# Reshaping a nanobody against ribonuclease VapC

A phenylalanine projects from a helix of the target, the bacterial ribonuclease VapC, and the starting nanobody meets it with two loops, CDR1 and CDR3. Every structure and binding effect described here is predicted by computation, and none is measured in a laboratory.

Target sequence: MADKITLVDTTILIDYFRKTDKANSKLIALFDQGYDFSISAITHYEIYSGATSAQLPFWTSMLARTEVLFFDQTISQTAVDINAMLKQKRKQIGIADLFIAATAISNNLPLATLNRKHFDRIDGLPLLD

Starting nanobody: ELQLVESGGGLVQAGGSLTVSCAASGRTISTYVLGWSRQAPGKERELVAVISVEGLTGYADTVKGRFTISRDNAKNTLYLQMNSLKPEDTAMYYCAAWPLPPRGKDYWGQGTQVTVSG

Modelled complex:
């Protein structure tokens, strides 16, 4: 059904979970724009690491139905290249965001995030609104 | 459209037991993650128990070991068995349904009052 895929980070998923009216969530807005989504292994870790016992059945069900992109040697090299560029600009970011960006670029995917200012400094990474 | 109606609330003495039910209509619940939240006066709503489509359950630490969530897809009904009730369990109890994949809205009932005295 969807022709377009975006990578989403933890901020998009938490926004969806917390919204009482899901129609106001960024995730639903992405579906309305015709996107489906995937997540990085880093986002998978962040969700499960932060989930409460009550939340686990929700996240388990959702993530079992979600494409999780592996972090491999190719993505690691992409992260090296991005980090080198950011060092030249003196605009380095945290390692989790770096690996998320590298996952998106290596898979030729745009990124959806509520932390746009963390990622807008990265050349070659399209960010969805 | 999915509609959720809670029932079974009431007054119970501390240490007692109560079952609340959530009857669904309009759609089958079989593809939804289901849960119970509660809200005591002056407090924020808190997630109490969740059951997945596959039957995996999770509970808030404050109720673990005392409450049991279950679903009966054939009867289109969600249950919460509450044992060893404490005055702190006094709240309005709401059932909820979350669709999977998350391409729609979640659904909430109007709530049923549980009051634990003594």
């Amino acid at each position: 059904m969807a022709d377009k895929i975006t990578l989403v980070d933890t901020t998009i998923l938490i926004d969806y979970f917390r919204k009482t009216d899901k129609a106001n969530s960024k995730l639903i807005a992405l579906f309305d724009q015709g996107y489906d989504f995937s997540i990085s292994a880093i986002t998978h870790y962040e969700i499960y690491s932060g989930a409460t016992s009550a939340q686990l059945p929700f996240w388990t069900s959702m993530l079992a139905r979600t494409e999780v992109l592996f972090f491999d040697q190719t993505i690691s090299q992409t992260a090296v290249d991005i980090n080198a560029m950011l060092k030249q600009k003196r605009k380095q970011i945290g390692i989790a965001d770096l690996f998320i960006a590298a996952t998106a670029i290596s898979n030729n995917l745009p990124l959806a995030t509520l932390n746009r200012k963390h990622f807008d400094r990265i050349d070659g990474l399209p960010l969805l609104d | 459209e999915l509609q959720l109606v809670e029932s079974g609330g009431g007054l119970v003495q501390a240490g007692g037991s109560l079952t609340v039910s959530c009857a669904a209509s309009g759609r089958t619940i079989s593809t939804y993650v289901l849960g119970w939240s509660r809200q005591a006066p002056g407090k924020e709503r808190e997630l109490v128990a969740v059951i997945s489509v596959e039957g995996l359950t999770g509970y808030a630490d404050t109720v673990k070991g005392r409450f049991t969530i279950s679903r009966d897809n054939a009867k289109n009904t969600l249950y919460l068995q509450m044992n060893s009730l404490k005055p702190e369990d006094t709240a309005m109890y709401y059932c909820a349904a979350w669709p999977l994949p998350p391409r729609g809205k979640d659904y909430w009932g109007q709530g049923t009052q549980v009051t634990v005295s003594g």

Numbering runs sequentially along each chain and follows no antibody scheme. Each step modifies the incumbent, the best design so far.

1. Binder S52, in CDR2, rests against target P57. What does S52->W do? Result: The replacement is predicted to diminish binding sharply and is discarded. No reliable pose emerges, probably because the bulky indole cannot fit so near the target helix.

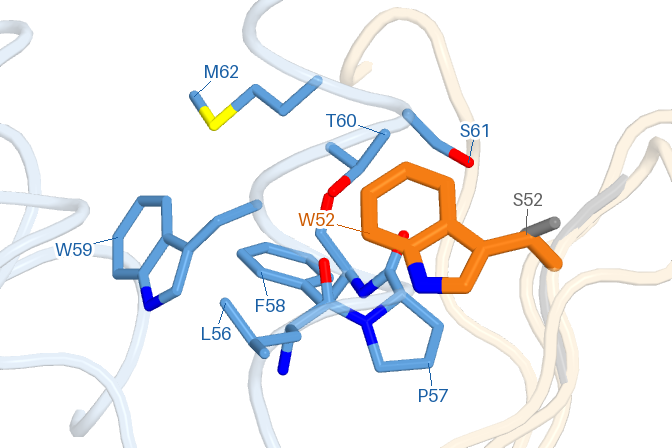
S52->W is overlaid on the earlier pose near target P57, F58 and S61, with the old side chain gray, the new one orange and target residues blue. In every panel, a dashed line is a polar contact in that particular model; the text goes by what most predictions agree on, which may be fewer bonds.

2. Binder G58, in CDR2, grazes target S53, A54 and P57. How does G58->S fare? Result: The variant is predicted to bind far more weakly, so the incumbent stays. Its placement is uncertain. The position may need glycine's small size or backbone freedom.

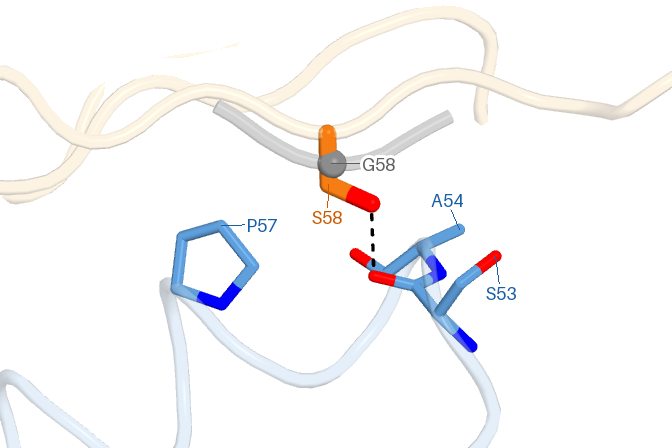
G58->S is shown beside target S53, A54 and P57.

3. Binder V33, in CDR1, lies against target F58, while binder L56, in CDR2, covers target P57 and T60. What follows from V33->L/L56->V? Result: Predicted binding is about unchanged, and neither replacement is kept. L33 adds target S61, but V56 only brushes P57, and binder P102 loses target L27. Gains and losses may cancel.

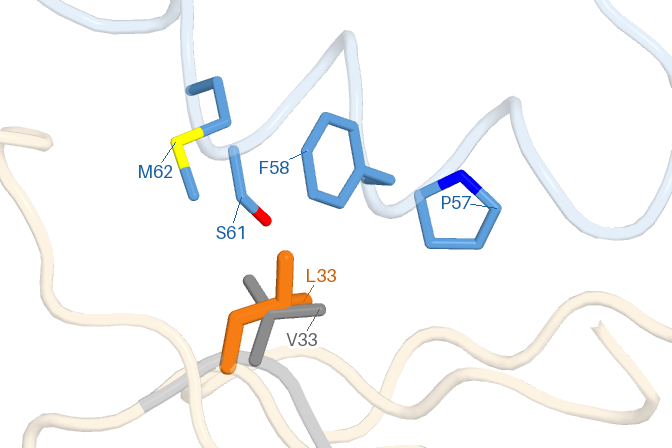
V33->L is shown with target P57, F58, S61 and M62.

4. Binder V33 contacts target F58, and binder G104, in CDR3, skims target K22 and I28. What does V33->I/G104->A do? Result: The pair is predicted to boost binding and becomes the incumbent. I33 touches target F58 and S61. A104 settles against target A23 with a hydrogen bond between their backbones, although binder L100 loses target M62. Either replacement could supply the gain.

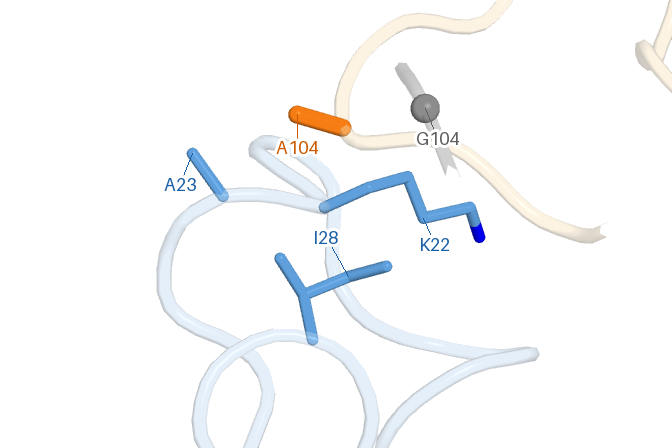
G104->A is shown near target K22, A23 and I28.

5. Binder E54, in CDR2, makes only glancing contact with target S61 in this incumbent. Does E54->T matter? Result: Predicted binding holds roughly level, and E54 stays. Threonine finds no lasting partner, so apparently little is lost or gained.

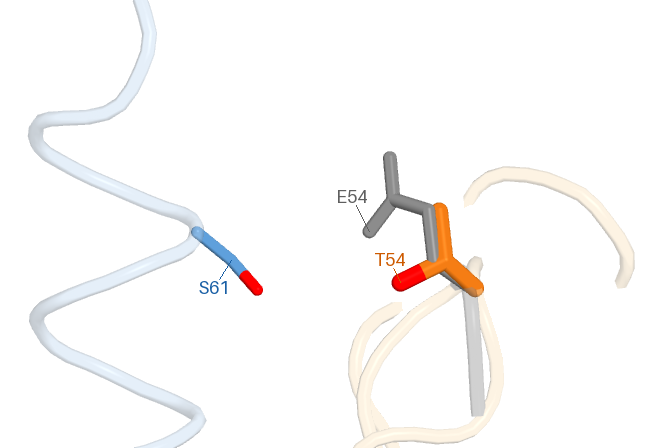
E54->T is shown beside target S61.

6. In CDR2, binder S52 now lightly touches target P57 and S61, and binder T57 grazes that same proline. What about S52->L/T57->D? Result: Much weaker binding is predicted, and both are dropped. The complex cannot be modelled with confidence. Crowding by leucine would agree with step 1, but the new negative charge could also contribute.

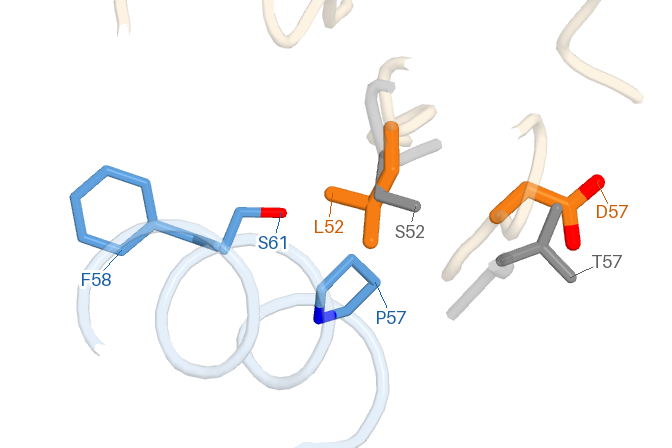
S52->L/T57->D is shown with target P57, F58 and S61.

7. Binder G58 still skirts target S53, A54 and P57. What happens with G58->P? Result: Proline is predicted to diminish binding greatly, leaving the incumbent in place. No dependable pose appears. The ring adds bulk and restricts the backbone, either of which could disturb CDR2.

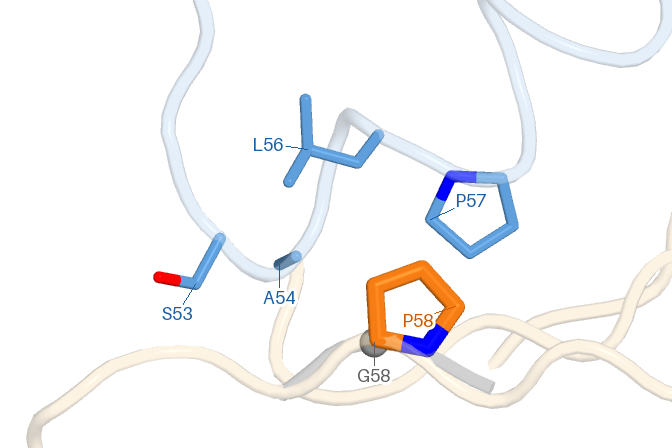
G58->P is overlaid on the earlier pose near target S53, A54, L56 and P57.

8. Binder S52 brushes target P57 and S61, while binder R103, in CDR3, makes a backbone hydrogen bond to target Y16. How does S52->T/R103->Y fare? Result: This variant is predicted to bind more weakly and is set aside. T52 presses on P57, and Y103 keeps the bond. Binder D61 gains target S53 and binder P101 gains target Y16 and F31, but binder W98 loses target F58 and binder P102 loses target Y16 and M62. The lost packing may outweigh the gains, though neither replacement can be singled out.

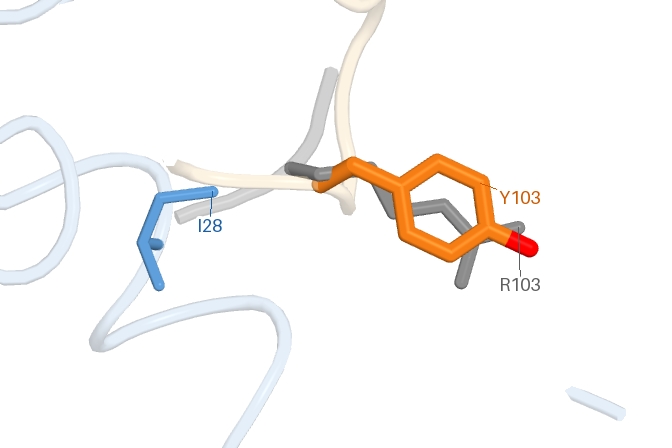
R103->Y is shown near target I28.

9. With binder G58 in faint contact with target S53, A54 and P57, what does G58->T do? Result: A large drop in binding is predicted, with no trustworthy pose, and glycine remains. Serine, proline and threonine all behave alike, suggesting that this spot tolerates a side chain poorly.

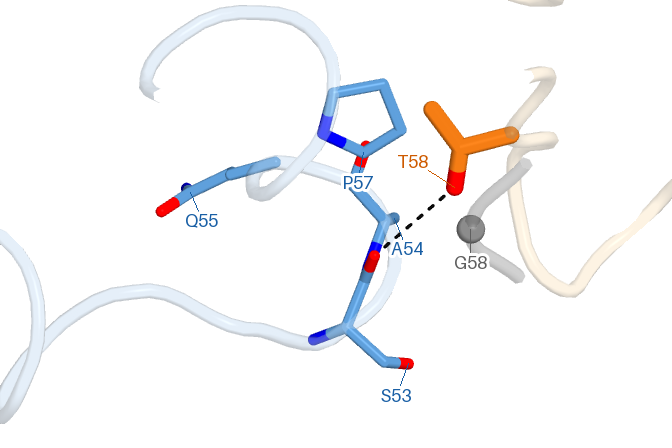
G58->T is shown beside target S53, A54, Q55 and P57.

10. The backbone of binder Y59, in CDR2, hydrogen-bonds to that of target A54. What follows from Y59->T? Result: The variant is predicted to bind more tightly and takes over as incumbent. T59 makes a backbone hydrogen bond to target S53 instead. Binder V50 gains target F58, binder V53 forms a backbone hydrogen bond to target S61, and binder L100 regains target M62. The smaller side chain may let CDR2 seat better along the helix.

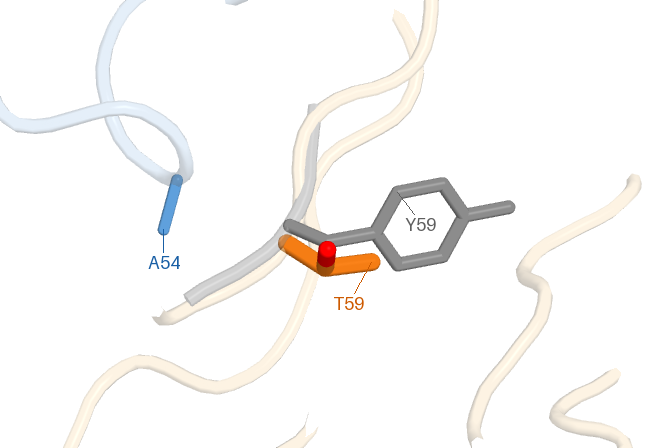
Y59->T is shown beside target A54.

11. Binder E54 now has a hydrogen bond to target S61 and a salt bridge to target R65. Binder L100, in CDR3, lies against target S61, M62 and R65. What does E54->L/L100->V do? Result: Together they are predicted to diminish binding severely, and the pair is rejected. L54 has no stable contact, and V100 scarcely reaches S61. Binder R103 regains its bond to target Y16, but binder V50, S52 and V53 each lose a hold on the helix. Removing glutamate's polar links may loosen CDR2.

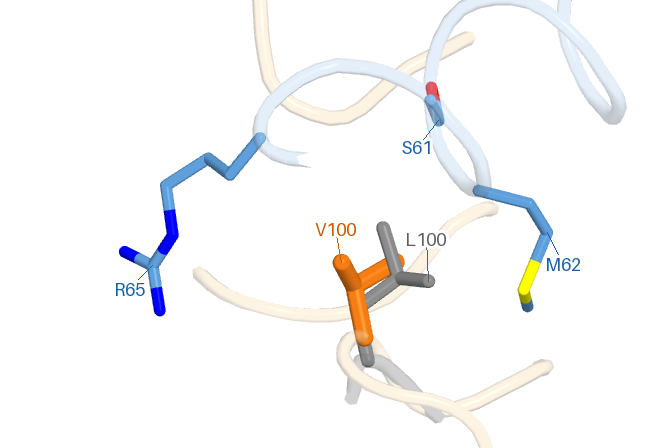
L100->V, one of the paired replacements, is shown with target S61, M62 and R65.

12. Binder L100 still contacts target S61, M62 and R65. What does L100->V do alone? Result: It is predicted to boost binding and joins the incumbent. V100 retains only S61, while binder V53 gains packing against that serine and binder R103 gains a backbone hydrogen bond to target Y16. A shorter side chain may let its neighbours approach. The comparison points to E54->L as the liability in step 11, at least alongside V100.

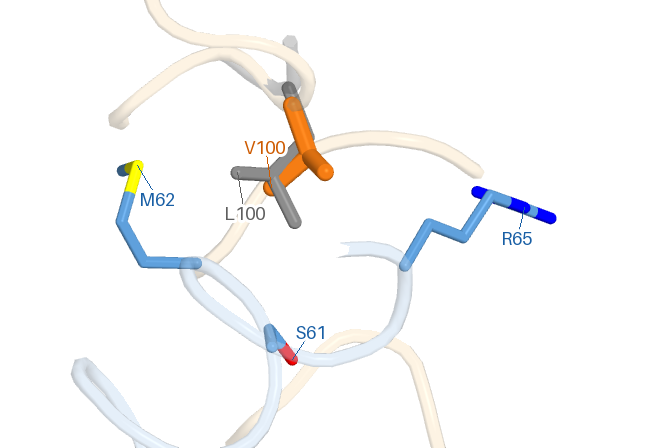
L100->V is shown with target S61, M62 and R65.

13. Binder L56 spans target P57 and T60. How does L56->V fare by itself? Result: The nanobody is predicted to bind more weakly, so leucine stays. Valine loses T60 and hardly meets P57, probably for lack of reach. In step 3, the accompanying replacement or different background may have masked this cost.

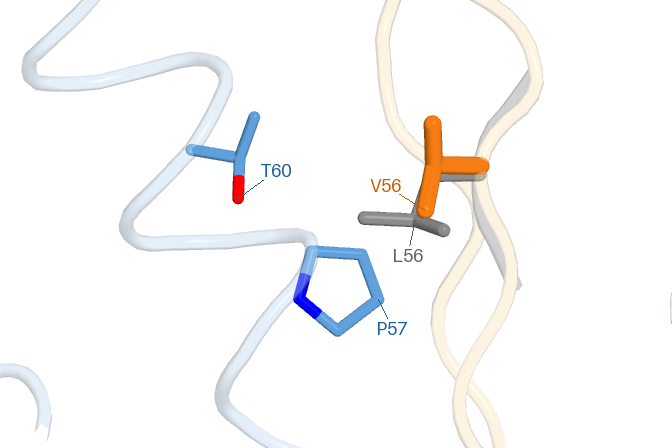
L56->V is shown beside target P57 and T60.

14. Binder I33 nestles against target F58, S61 and M62. What happens with I33->L? Result: The isomer is predicted to bind far more weakly and is not kept. L33 trades M62 for target P57. Binder D61 and W98 gain contacts, but binder V50, S52 and V53 lose the same ones as in step 11. Leucine is tolerated in step 3, so its shape may conflict specifically with the way CDR2 now sits.

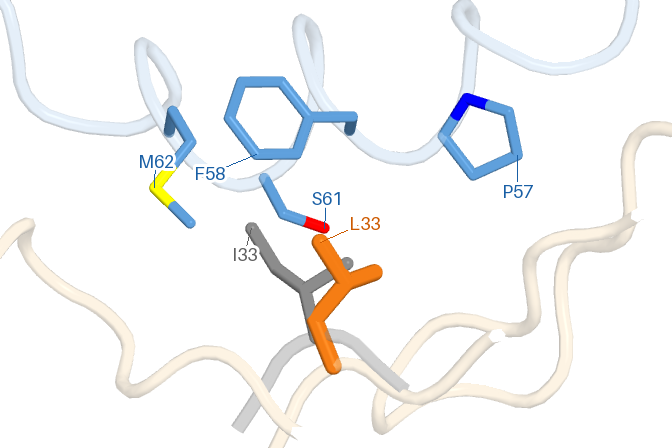
I33->L is shown with target P57, F58, S61 and M62.

15. In CDR3, binder W98 leans on target F58, and binder A104 holds target A23 through packing and a backbone hydrogen bond. What about W98->V/A104->Q? Result: The pair is predicted to diminish binding, and the incumbent stands. Q104 keeps both A23 interactions and adds target I28, whereas V98 merely grazes target Y16, F58 and M62. Binder T59, V100 and R103 also lose contacts. Lost aromatic packing is a plausible cause, but it is not tested separately.

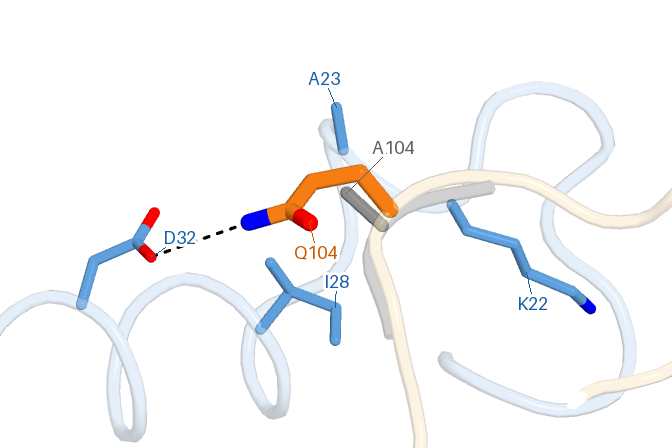
A104->Q is shown near target K22, A23, I28 and D32.

16. Binder A104 remains against target A23, bonded backbone to backbone. What does A104->G do? Result: Weaker binding is predicted, so alanine is retained. Glycine loses both A23 interactions. Binder R103 exchanges its bond to target Y16 for contact with target F31 and a salt bridge to target D36, and binder V53 loses packing against target S61. Alanine probably steadies the loop, which suggests that it contributes in step 4.

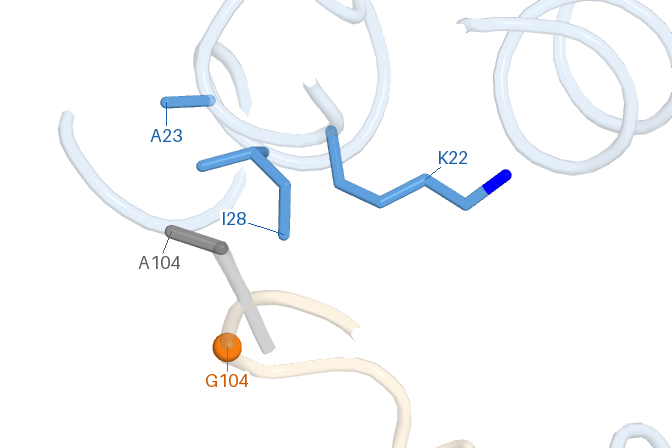
A104->G is shown near target K22, A23 and I28.

The best design is the incumbent from step 12, carrying V33->I/Y59->T/L100->V/G104->A. It is predicted to bind far more tightly than the start, with a confidently modelled interface.

Final nanobody: ELQLVESGGGLVQAGGSLTVSCAASGRTISTYILGWSRQAPGKERELVAVISVEGLTGTADTVKGRFTISRDNAKNTLYLQMNSLKPEDTAMYYCAAWPVPPRAKDYWGQGTQVTVSG

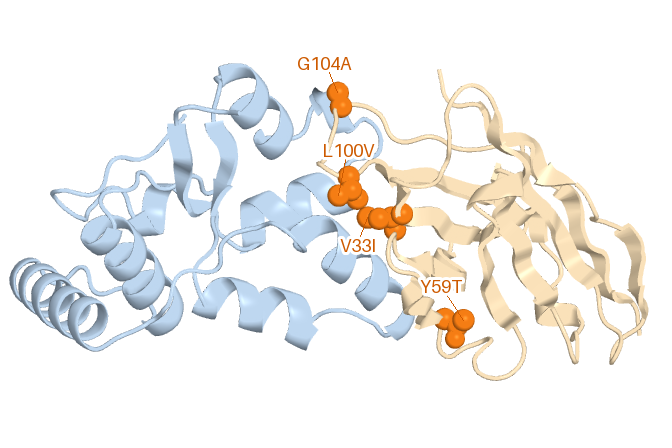
The final complex shows the target in pale blue, the binder in pale orange and side chains that differ from the start as orange spheres.

Against this target, the predictions favor a closely fitted hydrophobic surface around P57 and F58: isoleucine at binder position 33, leucine at 56, valine at 50 and probably tryptophan at 98. They also favor compact residues at binder positions 59 and 100, threonine and valine respectively, and retaining binder E54 as a polar partner for target S61.

On the neighbouring patch, they favor alanine over glycine at binder position 104, facing target A23. Binder P102 covers target Y16, L27, F31 and M62, and binder D106 forms a salt bridge with target K22, though neither position is varied. The predictions argue against replacing binder G58, adding bulk at 52, shortening 56, or putting leucine at 33 or 54 in the final design.